# Reading an Antibody's Interface with ParE

## The target and its site

What is the target? It is the plasmid stabilization system protein ParE from Verrucomicrobiaceae, or perhaps one domain of it. ParE proteins are best known as the toxin half of toxin–antitoxin pairs.

ParE sequence: MKIPVVILAGAESDIQHIYNRLSDQRDGAGDDFMEQLGGVIRQLEIFPQSAPQRMLGFRRALVPGYVYGLYYQIEPRGIMVHLIADLRQDPDMLLQKLRERLE

What does the site look like? Helices supply a nonpolar patch, including Ile15, Met34, Leu37, Gly38 and Ile41, flanked by the acidic Glu12 and Glu45. Lys2, Pro4, Leu8, Pro76 and Arg77 lie in loops and strands around it.

What meets it? The binder is an antibody Fv, a VH paired with a VL, each numbered sequentially along its own chain. VH Phe54 lies on the nonpolar patch, CDR-H3 brings charged residues toward Glu12 and Arg77, and VL covers Pro4, Pro76 and Arg77.

Starting VH and VL: VH: QVKLVESGGGVVQPGRSLRLSCEASGFRVPLVAIHWVRQAPGKGLEWVAVILPFGGYTYYADSVKGRFTISRDNSKNTVFMQMDSLRAEDTAVYYCHREDATPRDLIAYWGQGTLVTVSS VL: DIQMTQSPSTLSASVGDRVTITCRASQSVGNYLAWYQQKAGKAPKLLIYKASKLASGVPSRFSGSGSETDFTLTISSLQPDDVATYYCQQDLTFPFTFGQGTKVEIK

Folding the sequences together gives this model.
Amino acid sequence: MKIPVVILAGAESDIQHIYNRLSDQRDGAGDDFMEQLGGVIRQLEIFPQSAPQRMLGFRRALVPGYVYGLYYQIEPRGIMVHLIADLRQDPDMLLQKLRERLE
Amino acid sequence: QVKLVESGGGVVQPGRSLRLSCEASGFRVPLVAIHWVRQAPGKGLEWVAVILPFGGYTYYADSVKGRFTISRDNSKNTVFMQMDSLRAEDTAVYYCHREDATPRDLIAYWGQGTLVTVSS
Amino acid sequence: DIQMTQSPSTLSASVGDRVTITCRASQSVGNYLAWYQQKAGKAPKLLIYKASKLASGVPSRFSGSGSETDFTLTISSLQPDDVATYYCQQDLTFPFTFGQGTKVEIK
């Protein structure tokens, strides 16, 4: 049985912002990002522990072809996606974002 | 301003088909699970089906499995439910809904419902 | 499938009364239990999620308790606006089954 993925409100907002920014840079880039992200989601539905654990008990999956990481936690109900973030940013800022998403 | 609007209900004879639509605004349908819930006249709520984010995995209640098919058209920002081999017991108001969740809060969004009547 | 059984089916009480509705799951759902209020002709309204968390905009006279298989919705002081049918729903695993409903009336 596949485990459902839940895109939490913060992560939903992250995706919308990333989509818009990529689409503004190049026609079709936002759509390509969505396709790659969908592939990550499908992988997680089958292999929820496939991504390694990182900070604050989050697991981080990489979006192929992009510099974004998808941060999630596994719960009895499903895979809870809290944050999608640019991995090139300051690690302390990223940690702070993750803390905020848990609150 | 998240909104969900159902359409496509009507009166049909048993054995016929209908396609329901759930048109979304204020969000993108691939990002969230969209559920269908129905309520027969004078009866309780019955969960019917879901389409999951991205990948499009679907689950159905046993009462409709094999007869109903939920799908998504991202270009129209719309979820569909194709209802085949309709029976009298499928008569209900059909709602689509989504949840907007954070760790500390949950907002449930529901459409207004669309009535399906299956009678001869 | 997880069966959700509500009790009572119908409840009559006076304004100001404490009202208690119970919901039992056929197997453990942890705290993945929601309560909905539905007034005639309208879509359901979420009251409680995760068994005990009050949804935004819901009056504080509503509260939820319980875990695993046994859950309770409490209205501390029944108001005329609370006349409705109430449903529990487990949201741990598909199908996300509802209880059969409890109709609350004013005497």

How are the changes judged? Both the structures and the verdicts on binding come from computation, not from the bench. Each candidate is compared with the current lead, which at first is the starting design.

## The heavy-chain loops and the light-chain edge

What if VH takes F27I/F54Y? Phe27, in CDR-H1, only grazes the target's Glu12 and Gln16. Phe54, in CDR-H2, rests on Met34, Leu37, Gly38 and Ile41.

Result: The pair is predicted to be severely damaging, and the current lead stays. The modelled complex loses any dependable pose, so there are no new contacts to read. Tyrosine's added hydroxyl may sit poorly on so nonpolar a patch, but the two swaps are not separated.

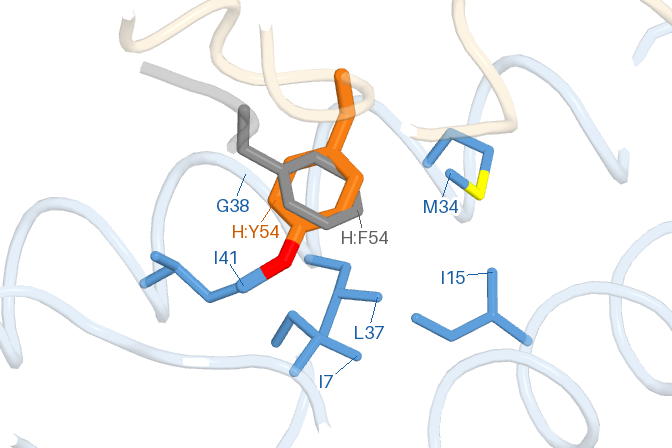
Close-up of VH F54Y, with the old side chain in gray, the new one in orange and target residues, including Met34, Leu37 and Ile41, in blue. Each close-up shows one of several predicted models, with close polar atoms joined by dashes; the text goes by what most predictions agree on, which may be fewer bonds.

What if VH E99Q joins VL Y32E? Glu99, in CDR-H3, forms a salt bridge with the target's Arg77. Tyr32, in CDR-L1, lies against Pro76 and Arg77.

Result: This candidate is expected to be a much weaker binder, so the lead is unchanged. Again the model offers no reliable placement. Neutral glutamine cannot keep the salt bridge to Arg77, which may contribute, though either swap could be responsible.

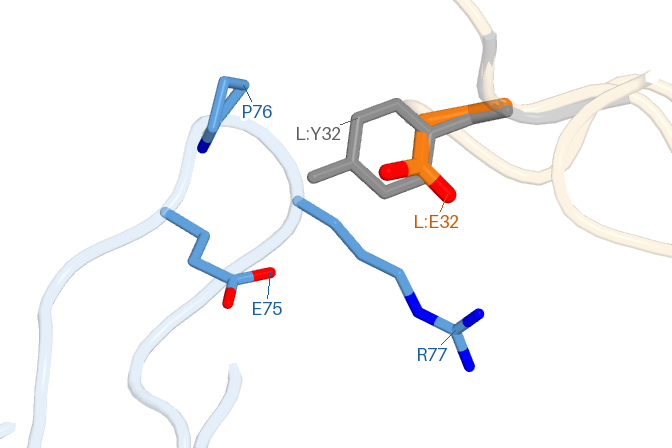
Close-up of VL Y32E, laid onto the earlier design's pose, with target residues Glu75, Pro76 and Arg77.

What does VH Y57N do alone? Tyr57, in CDR-H2, lies against the target's Lys2 and Glu45.

Result: The swap is expected to reduce affinity greatly, and the lead stands. Asn57 hydrogen-bonds to both Lys2 and Glu45, and the backbone of VL Asp91 gains a hydrogen bond to Arg77. These contacts look favorable, so they do not explain the drop.

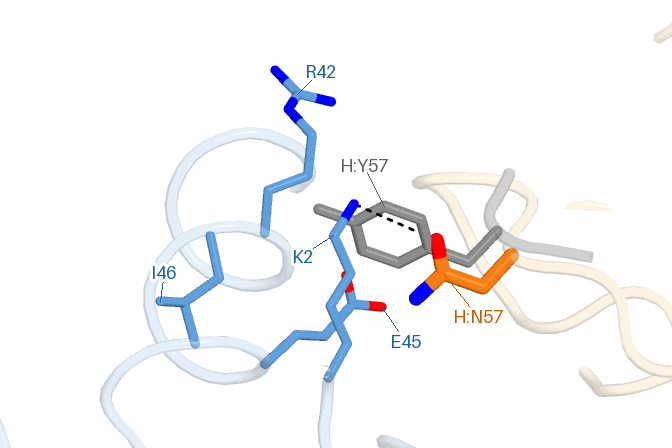
Close-up of VH Y57N, with target residues Lys2, Arg42, Glu45 and Ile46.

Can VH F27W and VL Y32M work together? Phe27 still makes only slight contact with Glu12 and Gln16, while Tyr32 covers Pro76 and Arg77.

Result: The combination is predicted to be highly damaging and is not carried forward. No trustworthy pose emerges, so the contacts cannot say which swap matters or why.

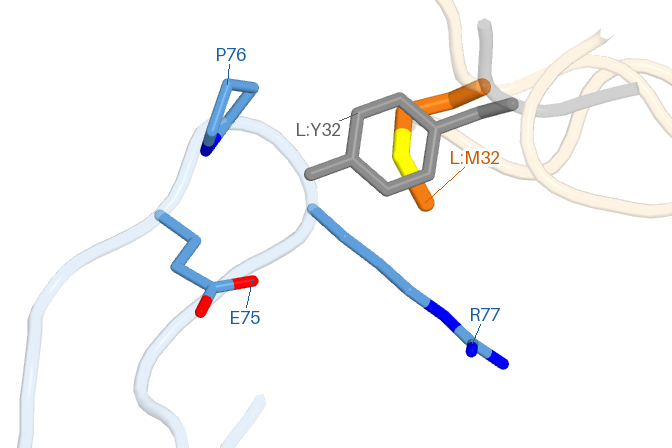
Close-up of VL Y32M, with target residues Glu75, Pro76 and Arg77.

How does the lead respond to VH T102A with VL F94R? Thr102, in CDR-H3, brushes the target's Ala9. Phe94, in CDR-L3, sits against Pro4.

Result: A much weaker binder is expected, and the lead remains as it was. The predicted pose is not dependable. A charged arginine is probably a poor stand-in for an aromatic ring beside nonpolar Pro4, but T102A came along too.

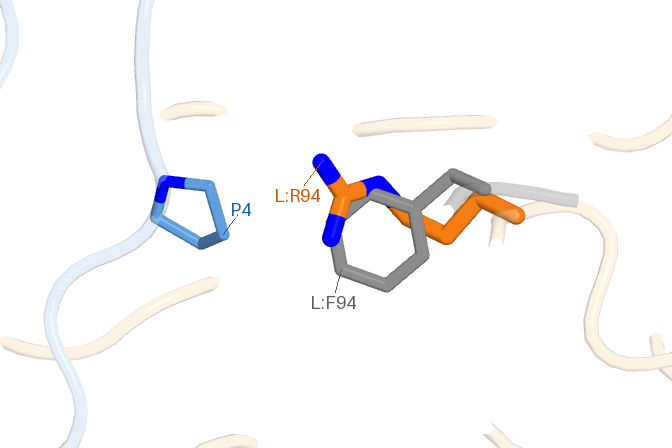
Close-up of VL F94R, with target residue Pro4.

## Position 57 and its neighbors

What if VH position 57 becomes acidic, through Y57E? The tyrosine being replaced lies against Lys2 and Glu45.

Result: Y57E is predicted to be severely damaging, and the lead does not change. Glu57 reaches Lys2 and forms a salt bridge with it, yet it also sits near Glu45, which carries the same negative charge. Attraction and repulsion occur side by side, and the contacts alone do not account for the size of the loss.

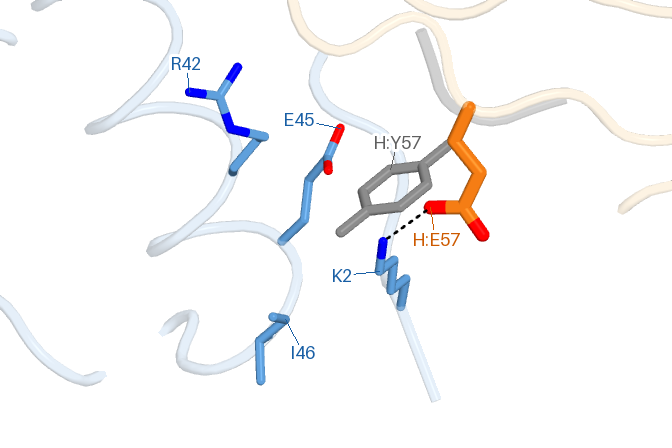
Close-up of VH Y57E, with target residues Lys2, Arg42, Glu45 and Ile46.

What if VH Y57T is paired with VL G30L? Tyr57 has the same contacts with Lys2 and Glu45, while Gly30, in CDR-L1, has no lasting contact with the target.

Result: The pair is predicted to be advantageous and becomes the current lead. Thr57 hydrogen-bonds to Glu45, and Leu30 now rests on Pro76. The new nonpolar contact at Pro76 may help, though the gain cannot be assigned to either swap.

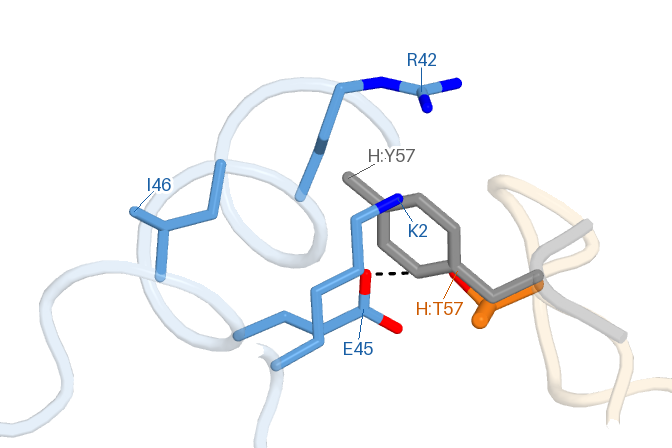
Close-up of VH Y57T, with target residues Lys2, Arg42, Glu45 and Ile46.

## The tip of CDR-H3 and the light-chain loops

What does VH A101E bring? Ala101, in CDR-H3, shares a backbone-to-backbone hydrogen bond with the target's Ala9.

Result: This single swap is expected to enhance affinity, and it becomes the current lead. Glu101 keeps the backbone bond, lies against Leu8 and forms a salt bridge with Arg77. VL Leu92 also gains contact with Arg77, while VL Asp91 loses its salt bridge there and the positive VL Lys50 comes near. The new opposite-charge pairing is a likely reason for the gain.

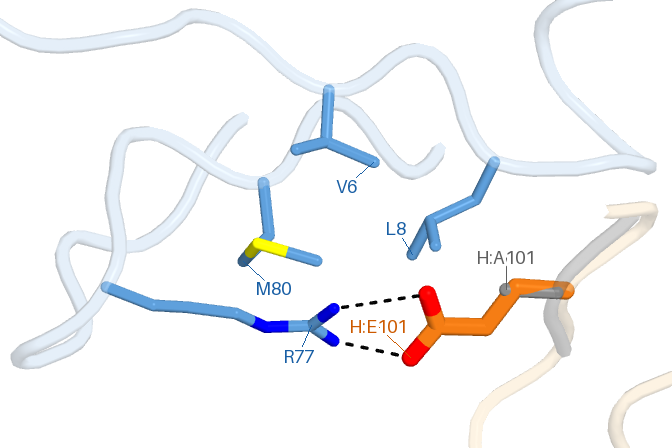
Close-up of VH A101E, with target residues Val6, Leu8, Arg77 and Met80.

Does a longer acid help at VL position 91, through D91E? In the current lead, Asp91 in CDR-L3 makes only a slight contact with Arg77.

Result: The swap is predicted to be tolerated, with no clear change, and the lead is kept. Glu91 touches Arg77 just as lightly, while VL Tyr32 loses its contact with Pro76. Keeping the same charge in a marginal contact plausibly leaves little to gain or lose.

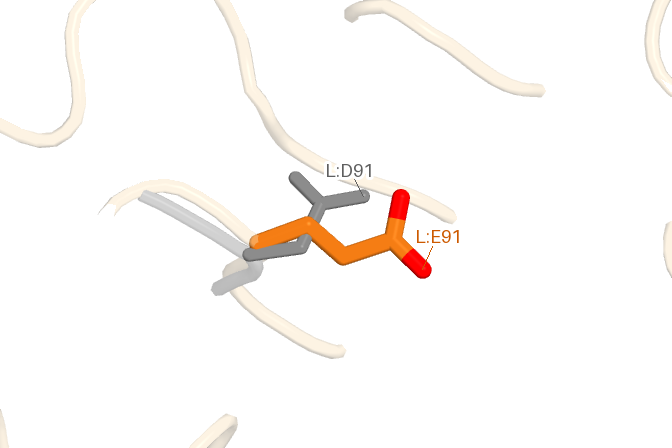
Close-up of VL D91E, where no target residue is close enough to be drawn.

What if VH V32T is combined with VL F94V? Val32, in CDR-H1, grazes Glu12, and Phe94 lies against Pro4.

Result: The candidate is expected to be a far weaker binder, so the lead stays. Neither new residue keeps a lasting contact with the target. Valine is smaller than phenylalanine, which may explain the lost cover over Pro4, but V32T could also contribute.

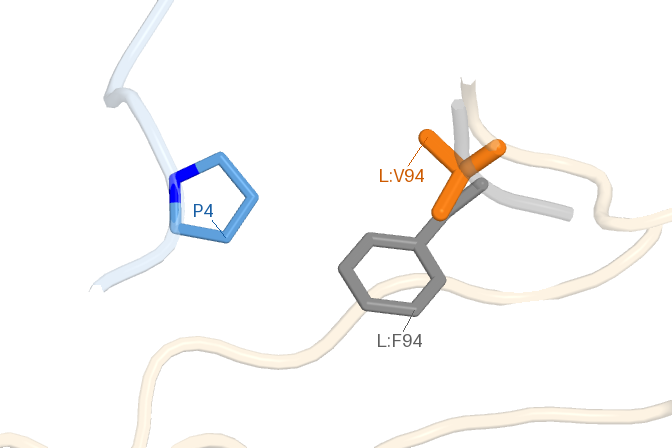
Close-up of VL F94V, with target residue Pro4.

## Where CDR-H2 and CDR-H3 flank the helices

What follows from VH G55S/L106R? Gly55, in CDR-H2, only just meets the target's Arg42, and Leu106, in CDR-H3, has no lasting target contact.

Result: Together the swaps are predicted to be advantageous, and they form the new current lead. Ser55 hydrogen-bonds to Glu45, while Arg106 sits near the equally positive Arg77. The polar link to Glu45 is the more natural explanation, though the swaps were not tested apart.

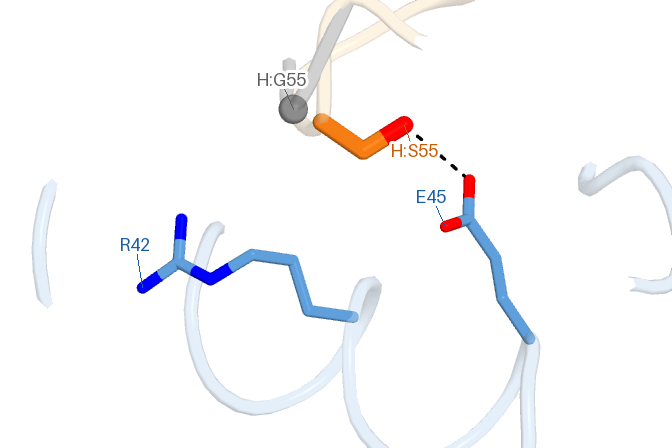
Close-up of VH G55S, with target residues Arg42 and Glu45.

Can larger aromatics serve at both VH E101W and VL L30F? Glu101 lies against Leu8, bonds to Ala9 through its backbone and pairs with Arg77. Leu30 rests on Pro76.

Result: The pair is expected to reduce affinity, and the lead is retained. Trp101 covers Val6, Leu8 and Met80 but loses both the salt bridge and the backbone bond, while Phe30 still meets Pro76. VL Asp91 gains a backbone hydrogen bond to Arg77 and VL Phe96 leans on that residue, but VL Leu92 leaves it, and VH Arg106 is no longer close. Losing the charge pairing at Arg77 is a plausible cause.

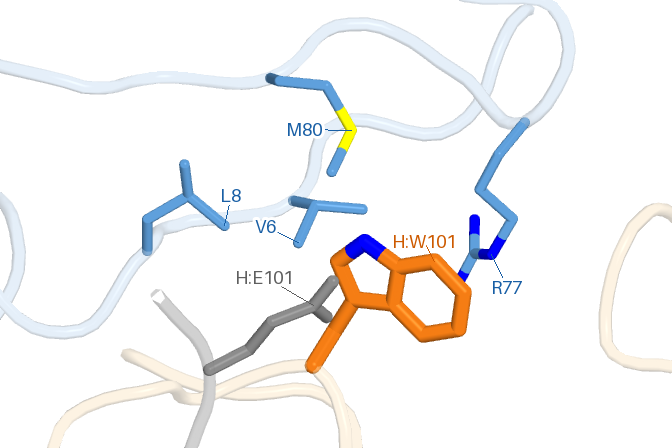
Close-up of VH E101W, with target residues Val6, Leu8, Arg77 and Met80.

What if VH L31Y meets VL F94S? Leu31, in CDR-H1, lies against Glu12 and Ile15, and Phe94 against Pro4.

Result: This combination is predicted to be severely damaging, leaving the lead in place. The model finds no dependable pose. Small, polar serine cannot replace the ring's nonpolar surface beside Pro4, one possible factor alongside L31Y.

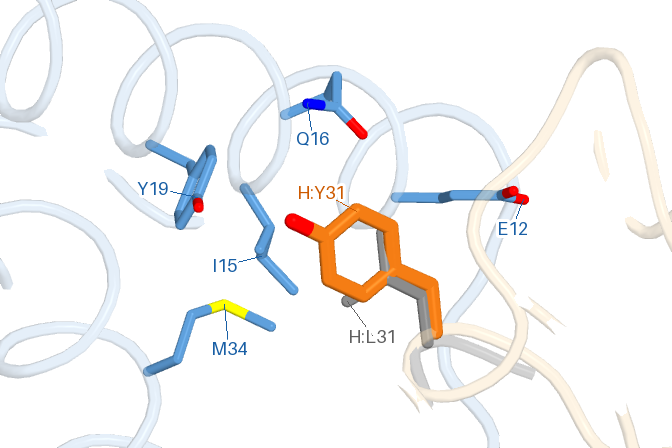
Close-up of VH L31Y, laid onto the earlier design's pose, with target residues including Glu12, Ile15 and Met34.

Is there room for VH T57D/P103A? Thr57 hydrogen-bonds to Glu45, and Pro103, in CDR-H3, sits against the target's Leu102.

Result: The pair is predicted to be tolerated, about level with the lead, which stays. Asp57 forms a salt bridge with Lys2 but lies near the like-charged Glu45. Ala103 still meets Leu102, and the side chain of VH Arg104 gains a hydrogen bond to the backbone of Glu103. Gains and costs may roughly cancel.

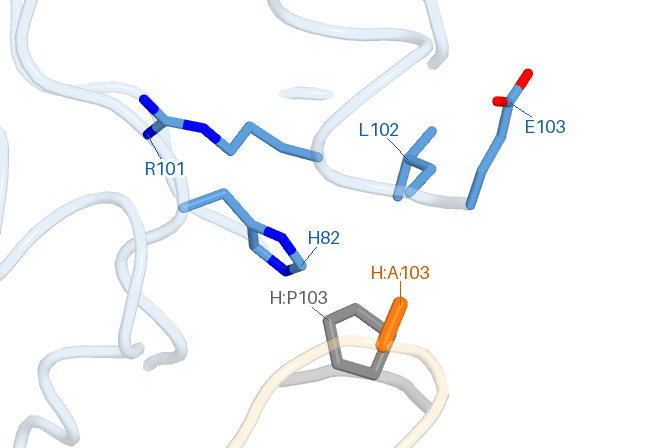
Close-up of VH P103A, with target residues His82, Arg101, Leu102 and Glu103.

Must VL position 32 be aromatic, or will Y32I do? Tyr32 covers Pro76 and Arg77.

Result: Alone, the swap is predicted to be tolerated, neither better nor worse, and the lead keeps its tyrosine. Ile32 still lies against Arg77 but gives up Pro76. Its nonpolar bulk may be enough here.

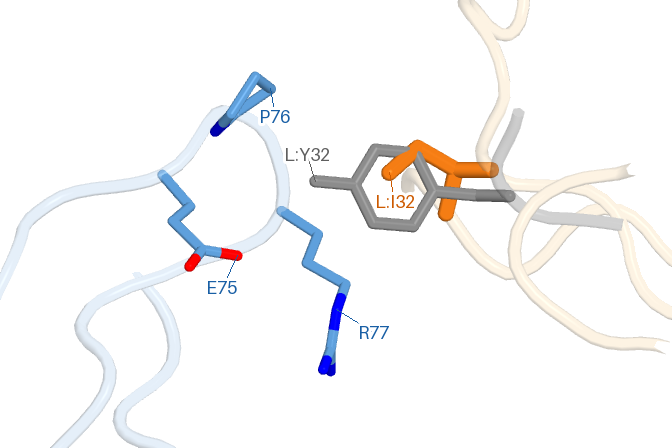
Close-up of VL Y32I, with target residues Glu75, Pro76 and Arg77.

What happens with VH S55I/T102A? Ser55 hydrogen-bonds to Glu45, and Thr102 brushes Ala9.

Result: The candidate is expected to be a much weaker binder and is not adopted. Ile55 lies against Arg42 instead, and Ala102 still touches Ala9 lightly. VH Asp100 moves away from Glu12 and gains contact and a backbone bond with Ala9. VH Glu101 reaches Val6, but Pro103 loses Leu102. Isoleucine's side chain cannot hydrogen-bond to Glu45, a possible cause, though T102A is not excluded.

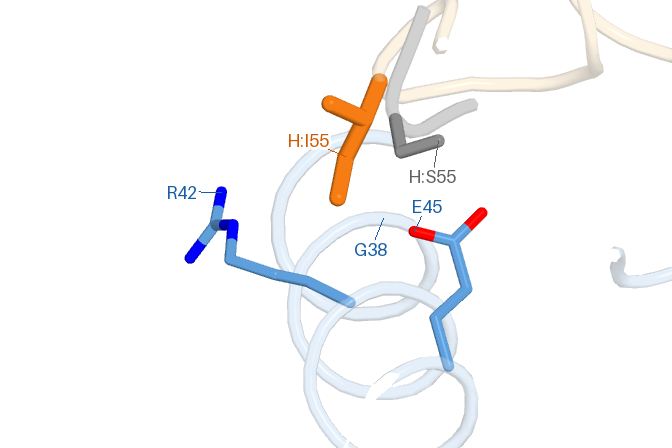
Close-up of VH S55I, with target residues Gly38, Arg42 and Glu45.

## The assembled interface

Which design leads at the end? It is the one carrying VH G55S/Y57T/A101E/L106R and VL G30L, predicted to bind far more strongly than the starting design.

Final VH and VL: VH: QVKLVESGGGVVQPGRSLRLSCEASGFRVPLVAIHWVRQAPGKGLEWVAVILPFSGTTYYADSVKGRFTISRDNSKNTVFMQMDSLRAEDTAVYYCHREDETPRDRIAYWGQGTLVTVSS VL: DIQMTQSPSTLSASVGDRVTITCRASQSVLNYLAWYQQKAGKAPKLLIYKASKLASGVPSRFSGSGSETDFTLTISSLQPDDVATYYCQQDLTFPFTFGQGTKVEIK

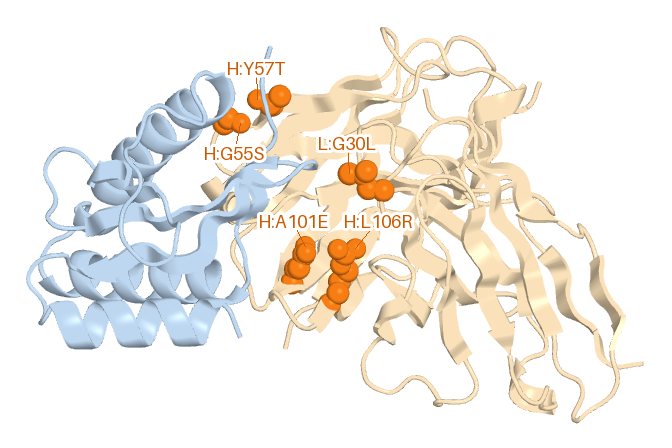
The whole final complex, with ParE in pale blue, the binder in pale orange and the side chains that differ from the start as orange spheres.

What does this target want from a binder? The predictions favor a nonpolar core: VH Phe54 on the helical patch, VH Leu31 beside it and VL Phe94 against Pro4. Arginine, valine and serine at VL position 94 all accompany large predicted losses, but always with a second swap, so the case for phenylalanine is strong rather than proven.

Where does charge matter? The clearest lesson is VH position 101, where glutamate alone brings a predicted gain and pairs with Arg77. Tryptophan there, tested with VL L30F, does worse.

What suits the edge near Glu45? Small hydroxyl side chains, Ser55 and Thr57 in VH, are favored, though each arrived with a partner. At position 57, asparagine and glutamate fare badly in the starting design, while aspartate is tolerated later alongside P103A, so neither polarity nor charge alone predicts the outcome.

And the light chain? Leucine at position 30 adds nonpolar contact with Pro76. Position 32 accepts tyrosine or isoleucine, and position 91 accepts either acid. What the predictions advise against is giving up nonpolar cover at Pro4 or the charge pairing with Arg77.